Designing a small helical binder for an Escherichia coli GGDEF domain

The target was a GGDEF domain-containing protein from Escherichia coli, a member of a family known for making the bacterial messenger cyclic di-GMP. The site was a mostly helical surface, with a little strand and loop alongside.

The target sequence was: MTEIFFFEKINELLSTGDTYSSGVFIIDIDHFKSVNDTWGHPAGDRVILAVVDILKQGIRKTDILSRLGGEEFGIIINNMDPSKIKILAERLRRHVETQTNNTTLYNIPGGVTISIGVTLIRDKSLNASDIYNATDNALYKAKSSGRNKVVFSEMA

The starting binder, with 64 residues and two helices, was: MTLKEQFGRRARRLRTALRALWHRVEQAEQAGDAAELRRAKRELRAVERQWRGIWALYDRIHHQ

A model of the two together, with the target as the first chain:
């Protein structure tokens, strides 16, 4: 089960007790049902694979990418300055938008975008459930305020 | 069934309900249906409390 796996990875990150800055992302593909409805299930599969490819290329091998369900993904970035985590989140969003809209890179008519909720972690004494839920709330805000954007949790 | 498997199944059911309610709120906003919007948001908050609660419970059980 990928939600449980992802939650456990957040707990592992927190258990180190170090002072390294980290980030947790929850990501959703915008209008994914519409892709399947309009272009069929095989097109939806291509979208999933393209987004996974772009996200994997955008993070380090030591970072964690997990599929939480259908069109939802989780990312854990360990040991990265908060300002660089912010730049990374926006870069991932932009790359999905630009690269999926390039038919020479991916065969996705019209491309897709993603919405991202982010929690920055500087205090490893926090609960994993608080971090997970704050990040999920940030994702909902991204989706409900227009999609194709990054929202940071108010957990500061 | 294990406790972890039970949590996983409940989490999936709650997530499905959350996503349906997200869509329902959006539809009510687009339709300008204030009464439906209020109802959908109320239900969303109730399911959100369950979602947050199940993760808080999981954390307490495994953080002992």
């Amino acid at each position: 089960m990928t939600e449980i796996f992802f939650f456990e990875k957040i707990n592992e990150l927190l258990s180190t007790g170090d002072t390294y800055s980290s980030g947790v992302f929850i990501i959703d593909i915008d209008h994914f049902k519409s892709v399947n409805d309009t272009w069929g299930h095989p097109a939806g599969d291509r979208v999933i694979l393209a987004v996974v490819d772009i996200l994997k290329q955008g993070i380090r091998k030591t970072d964690i990418l997990s599929r939480l369900g259908g069109e939802e993904f989780g990312i854990i970035i360990n040991n990265m300055d908060p300002s660089k985590i912010k730049i990374l989140a926006e870069r991932l969003r932009r790359h999905v938008e630009t690269q999926t809209n390039n038919t020479t890179l991916y065969n996705i008519p019209g491309g897709v975008t993603i919405s991202i909720g982010v929690t920055l972690i500087r205090d490893k004494s926090l609960n994993a459930s608080d971090i997970y839920n704050a990040t999920d709330n940030a994702l909902y805000k991204a989706k409900s305020s227009g999609r194709n954007k990054v929202v940071f949790s108010e957990m500061a | 069934m294990t406790l972890k498997e039970q949590f996983g199944r409940r989490a999936r059911r709650l997530r499905t309900a959350l996503r349906a309610l997200w869509h329902r709120v959006e539809q009510a906003e687009q339709a300008g249906d204030a009464a439906e919007l209020r109802r959908a948001k109320r239900e969303l908050r109730a399911v959100e409390r369950q979602w947050r609660g199940i993760w808080a419970l999981y954390d307490r059980i495994h953080h002992q």

All the structures and binding effects described here were inferred by computation, and none was observed in an experiment. A script chose the mutations, each time applying them to the best design so far.

The first design changed arginine 19 to glutamate and glutamate 26 to aspartate, both in the binder's first helix. There was reason to expect much weaker binding, and no reliable pose emerged. Arg19 had formed salt bridges with the target's Asp28, Glu71 and Glu72, and Glu26 with the target's Arg147. Placing a negative charge against three acidic residues probably caused repulsion, although the shorter side chain at 26 may also have contributed.

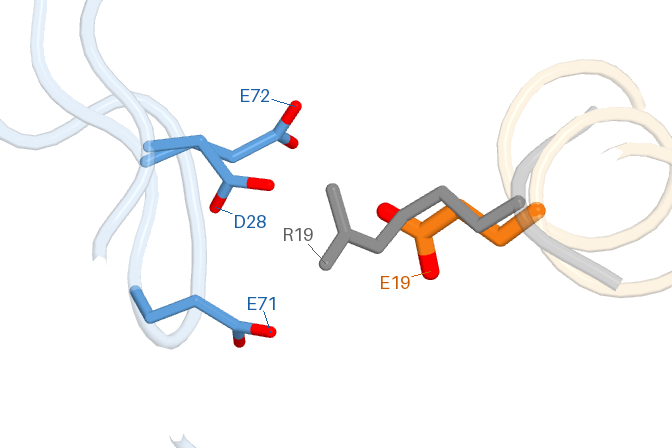
Arginine 19 to glutamate, laid onto the earlier pose near target Asp28, Glu71 and Glu72, with the old side chain gray, the new one orange and target residues blue. Each close-up shows one of several predicted models, with close polar atoms joined by dashes; the text goes by what most predictions agree on, which may be fewer bonds.

The binder bearing lysine 4 to histidine was predicted to outperform the starting design. Near the beginning of the first helix, Lys4 had rested on the target's Ile4 and paired with its Glu8. Histidine gave up the salt bridge but lay against both Met1 and Ile4, while the binder's Trp51 gained contact with target Asn133. A compact ring may have suited this greasy corner better than a long, charged chain. This became the best design so far.

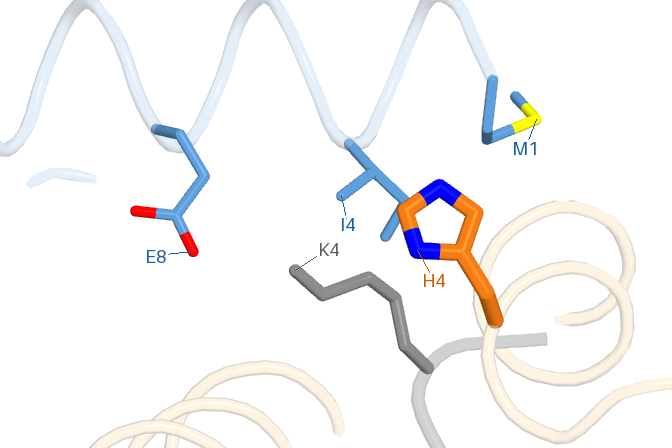
Lysine 4 to histidine, with target Met1, Ile4 and Glu8.

Next came histidine 4 to leucine with isoleucine 61 to valine, and the computed effect on binding was neutral. Leucine kept the contact with target Ile4 but not Met1. Position 61, late in the second helix, had no lasting contact with either side chain. The binder's His23 gained a backbone hydrogen bond with target Tyr140, but there was no overall advantage, and neither mutation was kept.

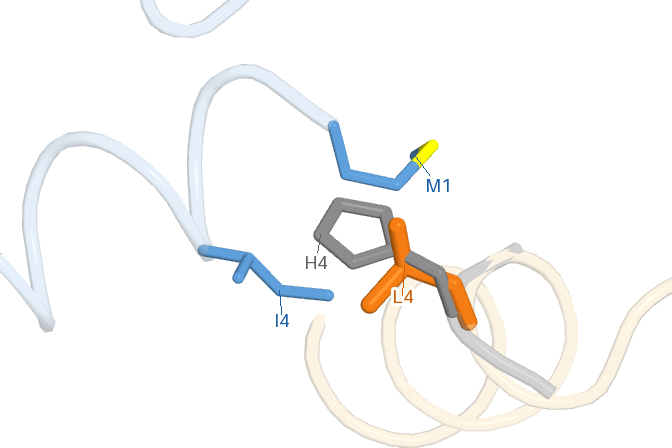
Histidine 4 to leucine, with target Met1 and Ile4.

For tryptophan 22 to arginine together with aspartate 59 to leucine, predicted binding held steady. Trp22, in the first helix, had lain across the target's Asp136, Asn137 and Tyr140. Arginine retained those contacts, adding hydrogen bonds to Asn133 and Asn137 and a salt bridge to Asp136. In the second helix, Asp59 had touched target Phe7 and hydrogen bonded to Asn11, whereas leucine nestled against both. Either both mutations mattered little or their effects cancelled, and the pair was set aside.

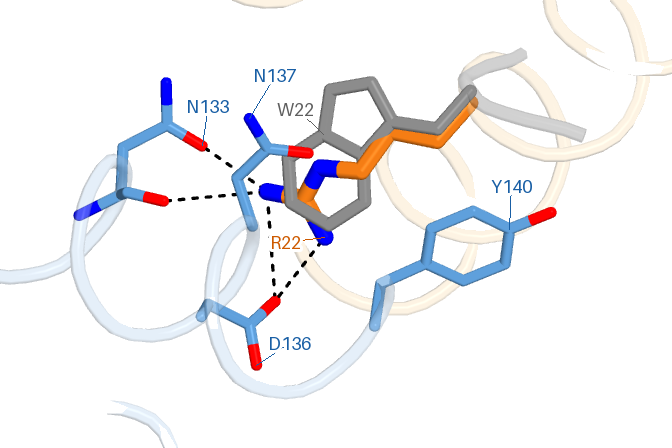
Tryptophan 22 to arginine, with target Asn133, Asp136, Asn137 and Tyr140.

Changing histidine 23 to arginine and glutamate 26 to histidine was expected to weaken binding. Both binder positions faced the target's Tyr140. Arginine leaned on that ring as His23 had done, but His26 lost the glutamate's hydrogen bond to it and found no stable partner. That loss might have mattered, though it could not be separated from the mutation at 23.

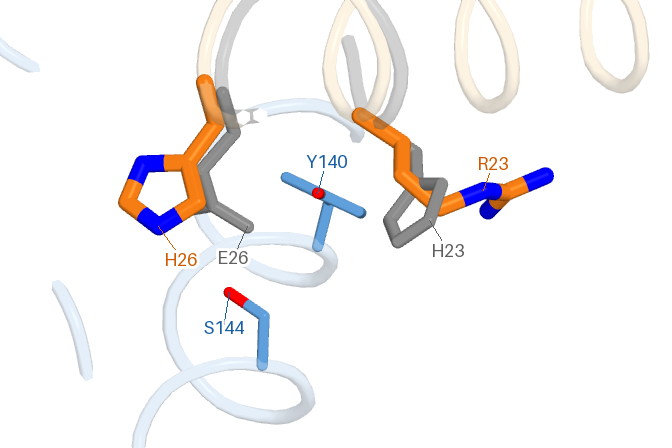
Glutamate 26 to histidine and histidine 23 to arginine, with target Tyr140 and Ser144.

The design with arginine 15 to glutamine and aspartate 59 to threonine fell far behind the best design so far in predicted binding, and could not be placed on the target with confidence. From the first helix, Arg15 had bridged to the target's Glu72 and Asp136 and rested on Tyr132. Neutral glutamine could not form those salt bridges, which was a plausible cause, but threonine also replaced a residue that had contacted target Phe7 and Asn11.

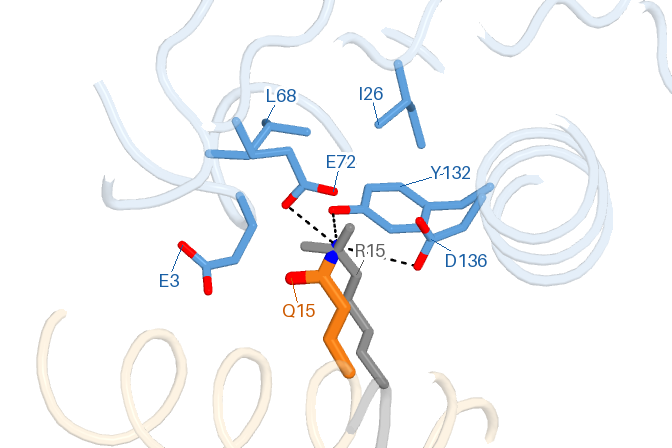
Arginine 15 to glutamine, with target Glu3, Ile26, Leu68, Glu72, Tyr132 and Asp136.

Histidine 4 to aspartate, paired with histidine 23 to tyrosine, had a neutral effect on modelled binding. The aspartate only grazed target Ile4, where histidine had covered Met1 and Ile4, and the tyrosine made only glancing contact with target Tyr140. Since both contacts thinned without an evident penalty, these positions seemed fairly tolerant. The best design so far stayed as it was.

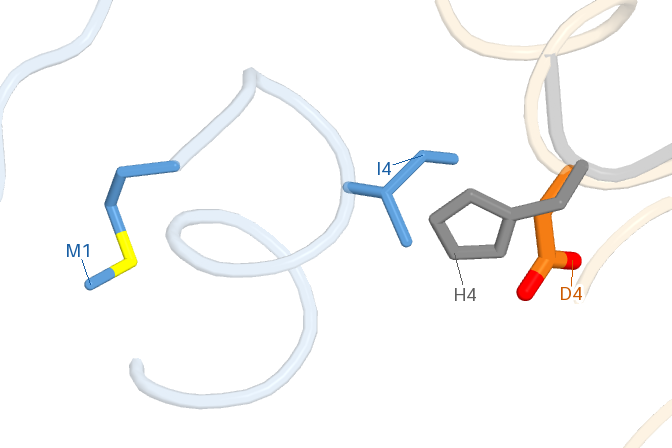
Histidine 4 to aspartate, with target Met1 and Ile4.

With arginine 12 to asparagine and tryptophan 51 to tyrosine, predicted binding was much lower. Arg12, in the first helix, had formed a salt bridge with target Glu3, and asparagine held on to nothing. Trp51, in the second, had fitted against target Ser129, Tyr132 and Asn133 and hydrogen bonded to the Ser129 backbone. The smaller tyrosine kept only Tyr132 from that set and hydrogen bonded to Glu3 instead. The whole binder shifted, suggesting that one or both original residues had helped to seat it.

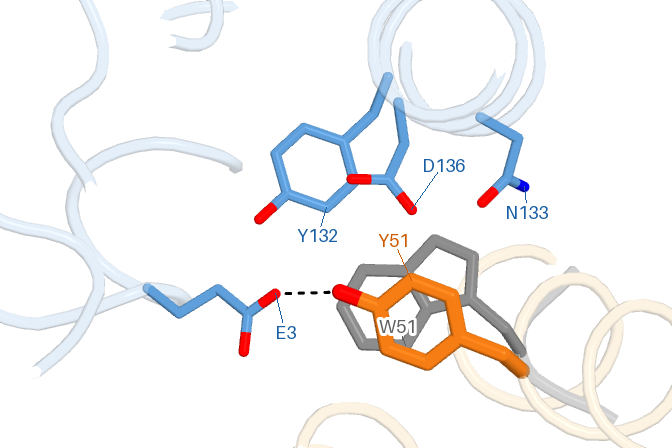
Tryptophan 51 to tyrosine, with the old binder laid onto the new pose beside target Glu3, Tyr132, Asn133 and Asp136.

Tryptophan 22 to arginine then appeared alone, and there was reason to expect far weaker binding. Arginine again made hydrogen bonds to target Asn133 and Asn137 and a salt bridge to Asp136, so the contacts themselves did not explain the drop. Perhaps a flexible, charged chain could not replace a broad, rigid ring. The comparison also suggested that leucine 59 had offset this cost in the earlier pairing.

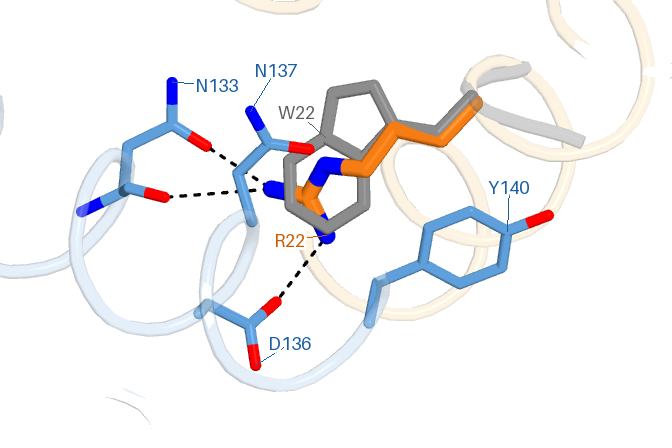
Tryptophan 22 to arginine, with target Asn133, Asp136, Asn137 and Tyr140.

The binder bearing tryptophan 22 to glutamine was predicted to underperform the best design so far by a wide margin. Glutamine reached only Tyr140 of the three target residues that tryptophan had covered. Elsewhere, the binder's Arg12 lost its salt bridge to Glu3, its His23 came off Tyr140, and its Arg19 approached the like-charged target Lys143. The large ring apparently helped to keep the first helix in position.

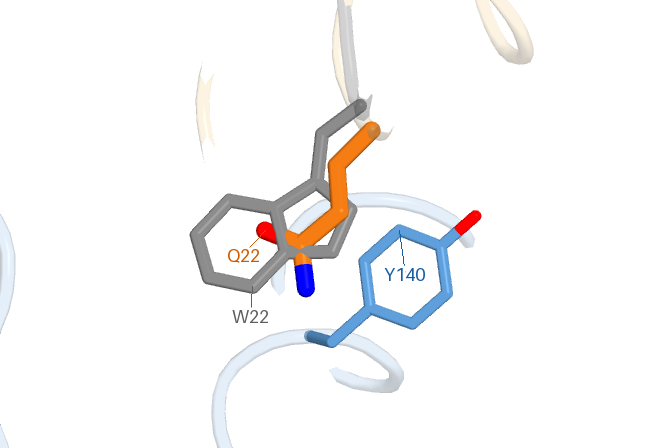
Tryptophan 22 to glutamine, with the old binder laid onto the new pose beside target Tyr140.

For arginine 52 to isoleucine, the computed effect was strongly unfavorable. Arg52 had reached from the second helix to form a salt bridge with the target's Asp130. Isoleucine, short and uncharged, only brushed Ser129 and Asp130. As this was the sole mutation, the lost charge pair was the likeliest explanation.

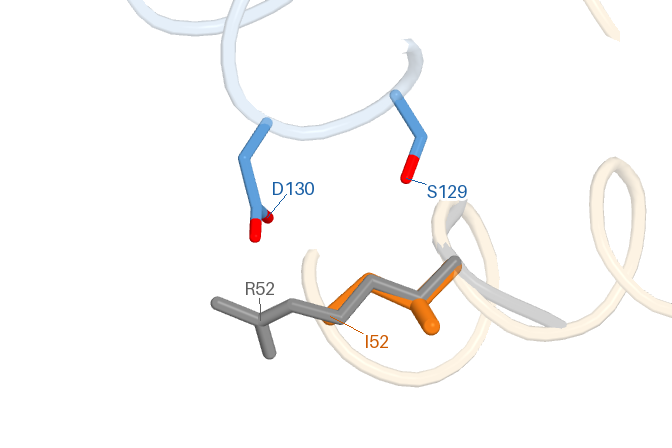
Arginine 52 to isoleucine, with target Ser129 and Asp130.

With glutamate 26 to glutamine and aspartate 59 to leucine, predicted binding was higher. Glutamine preserved the hydrogen bond to target Tyr140, and the binder's His23 added another. Leucine traded the aspartate's hydrogen bond to target Asn11 for close contact with Asn11 and Phe7. A hydrophobic side chain plausibly suited the phenylalanine ring better than a carboxylate did, consistent with leucine's earlier apparent compensation, though Gln26 may have helped too. Both mutations were carried forward.

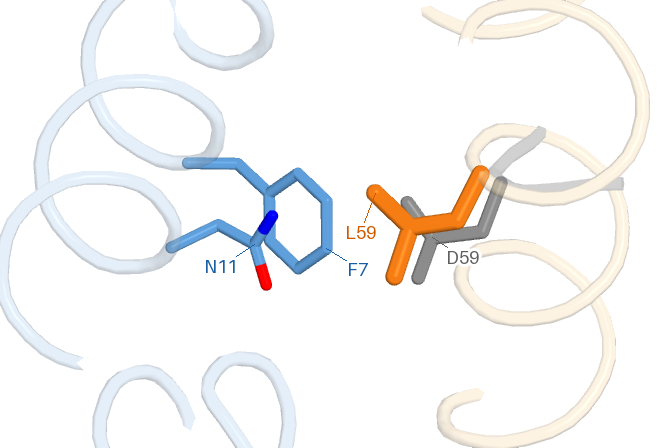
Aspartate 59 to leucine, with target Phe7 and Asn11.

Histidine 4 to leucine, this time with isoleucine 54 to histidine, was expected to strengthen binding. The contacts offered no clear reason. Leu4 only skimmed target Met1 and Ile4, where histidine had sat against Ile4, and the binder's Leu59 lost touch with Asn11. Position 54, in the second helix, had no persistent target contact before or after. Neither mutation could be credited alone, and both entered the best design so far.

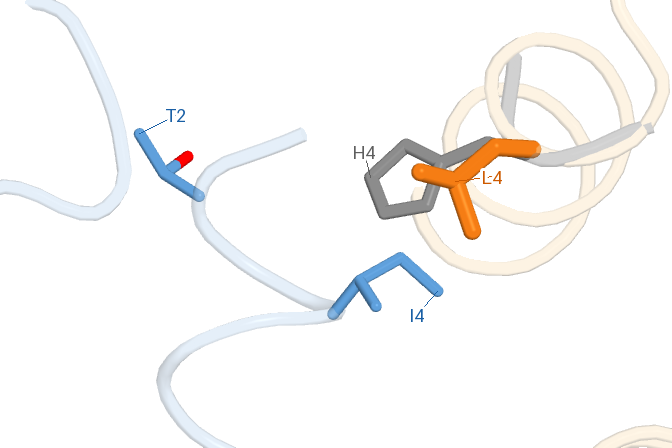
Histidine 4 to leucine, with target Thr2 and Ile4.

The binder with arginine 9 to glutamine and glutamate 48 to arginine performed about like the best design so far in the predictions. Position 9, in the first helix, stayed clear of the target, and position 48, in the second, only grazed Asn133 with either charge. The binder's His63 gained contact with target Glu8. Charge at these peripheral positions seemed to matter little, and the mutations were dropped.

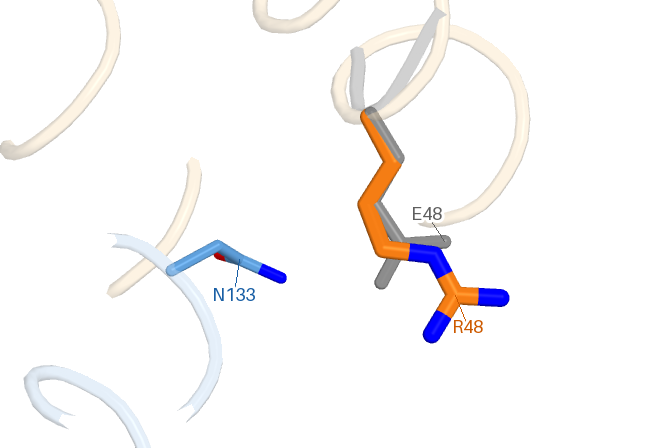
Glutamate 48 to arginine, with target Asn133.

Tryptophan 22 to tyrosine, combined with arginine 52 to lysine, was computed to be very unfavorable for binding. Lysine preserved the salt bridge to target Asp130. Tyrosine still lay on Asn137 and Tyr140 and added hydrogen bonds to Asn133, but no longer covered Asp136. The result fitted a preference for tryptophan's larger ring, although lysine may also have been an imperfect substitute for arginine.

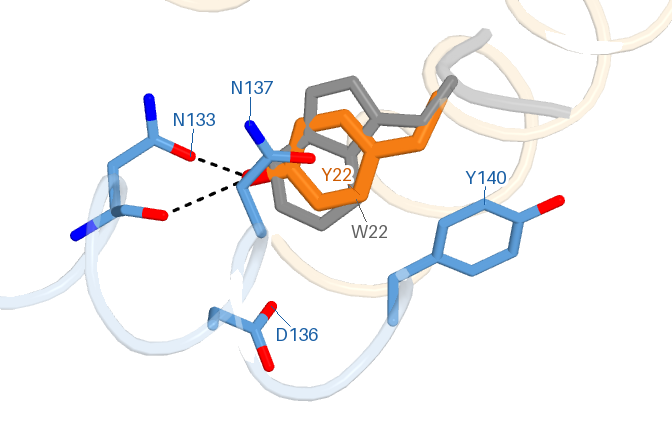
Tryptophan 22 to tyrosine, with target Asn133, Asp136, Asn137 and Tyr140.

For glutamine 26 to histidine with arginine 49 to glutamate, predicted binding was essentially unchanged. Histidine lost the hydrogen bond to target Tyr140 and scarcely met the ring, while position 49, in the second helix, made no regular contact in either form. The hydrogen bond therefore looked dispensable here, which cautioned against blaming histidine 26 alone for the earlier decline. Neither mutation was retained.

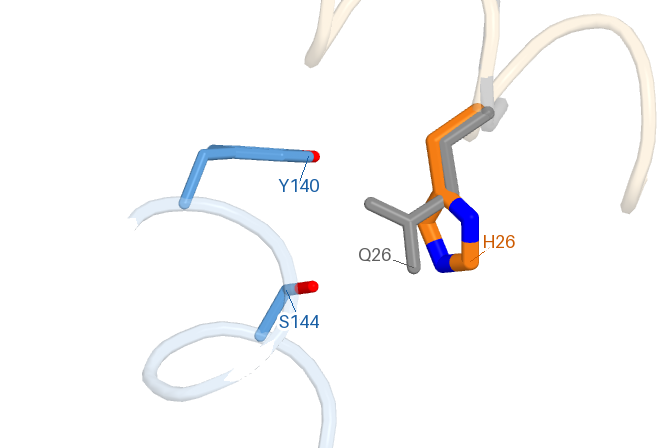
Glutamine 26 to histidine, with target Tyr140 and Ser144.

The best design overall thus differed from the start by lysine 4 to leucine, glutamate 26 to glutamine, isoleucine 54 to histidine and aspartate 59 to leucine. It was predicted to bind far better than the starting design, with a confidently modelled interface.

Its sequence was: MTLLEQFGRRARRLRTALRALWHRVQQAEQAGDAAELRRAKRELRAVERQWRGHWALYLRIHHQ

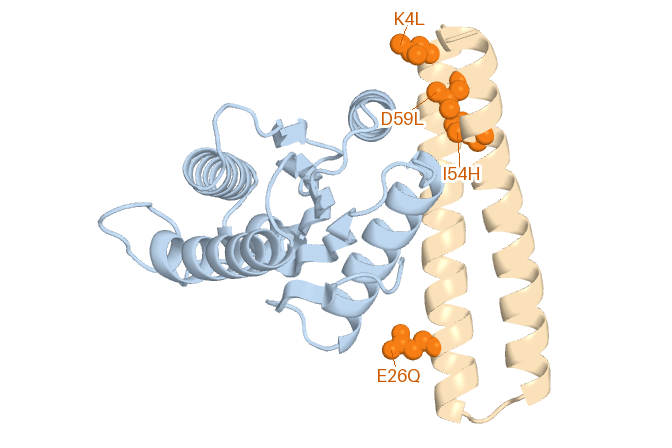
The final complex, with the target pale blue, the binder pale orange and the side chains that differ from the start shown as orange spheres.

The predictions favored a binder that met this target's acidic residues with positive charge: Arg12 at Glu3, Arg15 and Arg19 at Glu72 and Asp136, and Arg52 at Asp130. They also favored large aromatic side chains, with Trp22 across Asp136, Asn137 and Tyr140, and Trp51 against Ser129, Tyr132 and Asn133. The evidence was most direct for Trp22 and Arg52, which were each mutated alone. The binder's Trp55 and Tyr58, never varied, covered target Ile4 and Phe7, and hydrophobic Leu59 appeared to suit the place beside Phe7.

Binder positions 4, 23 and 26 allowed more variety, though histidine was preferred to lysine at 4. The changes to avoid, by these predictions, were removing or reversing the positive charges facing the acidic residues and giving up an interface tryptophan, even for a side chain that offered more hydrogen bonds.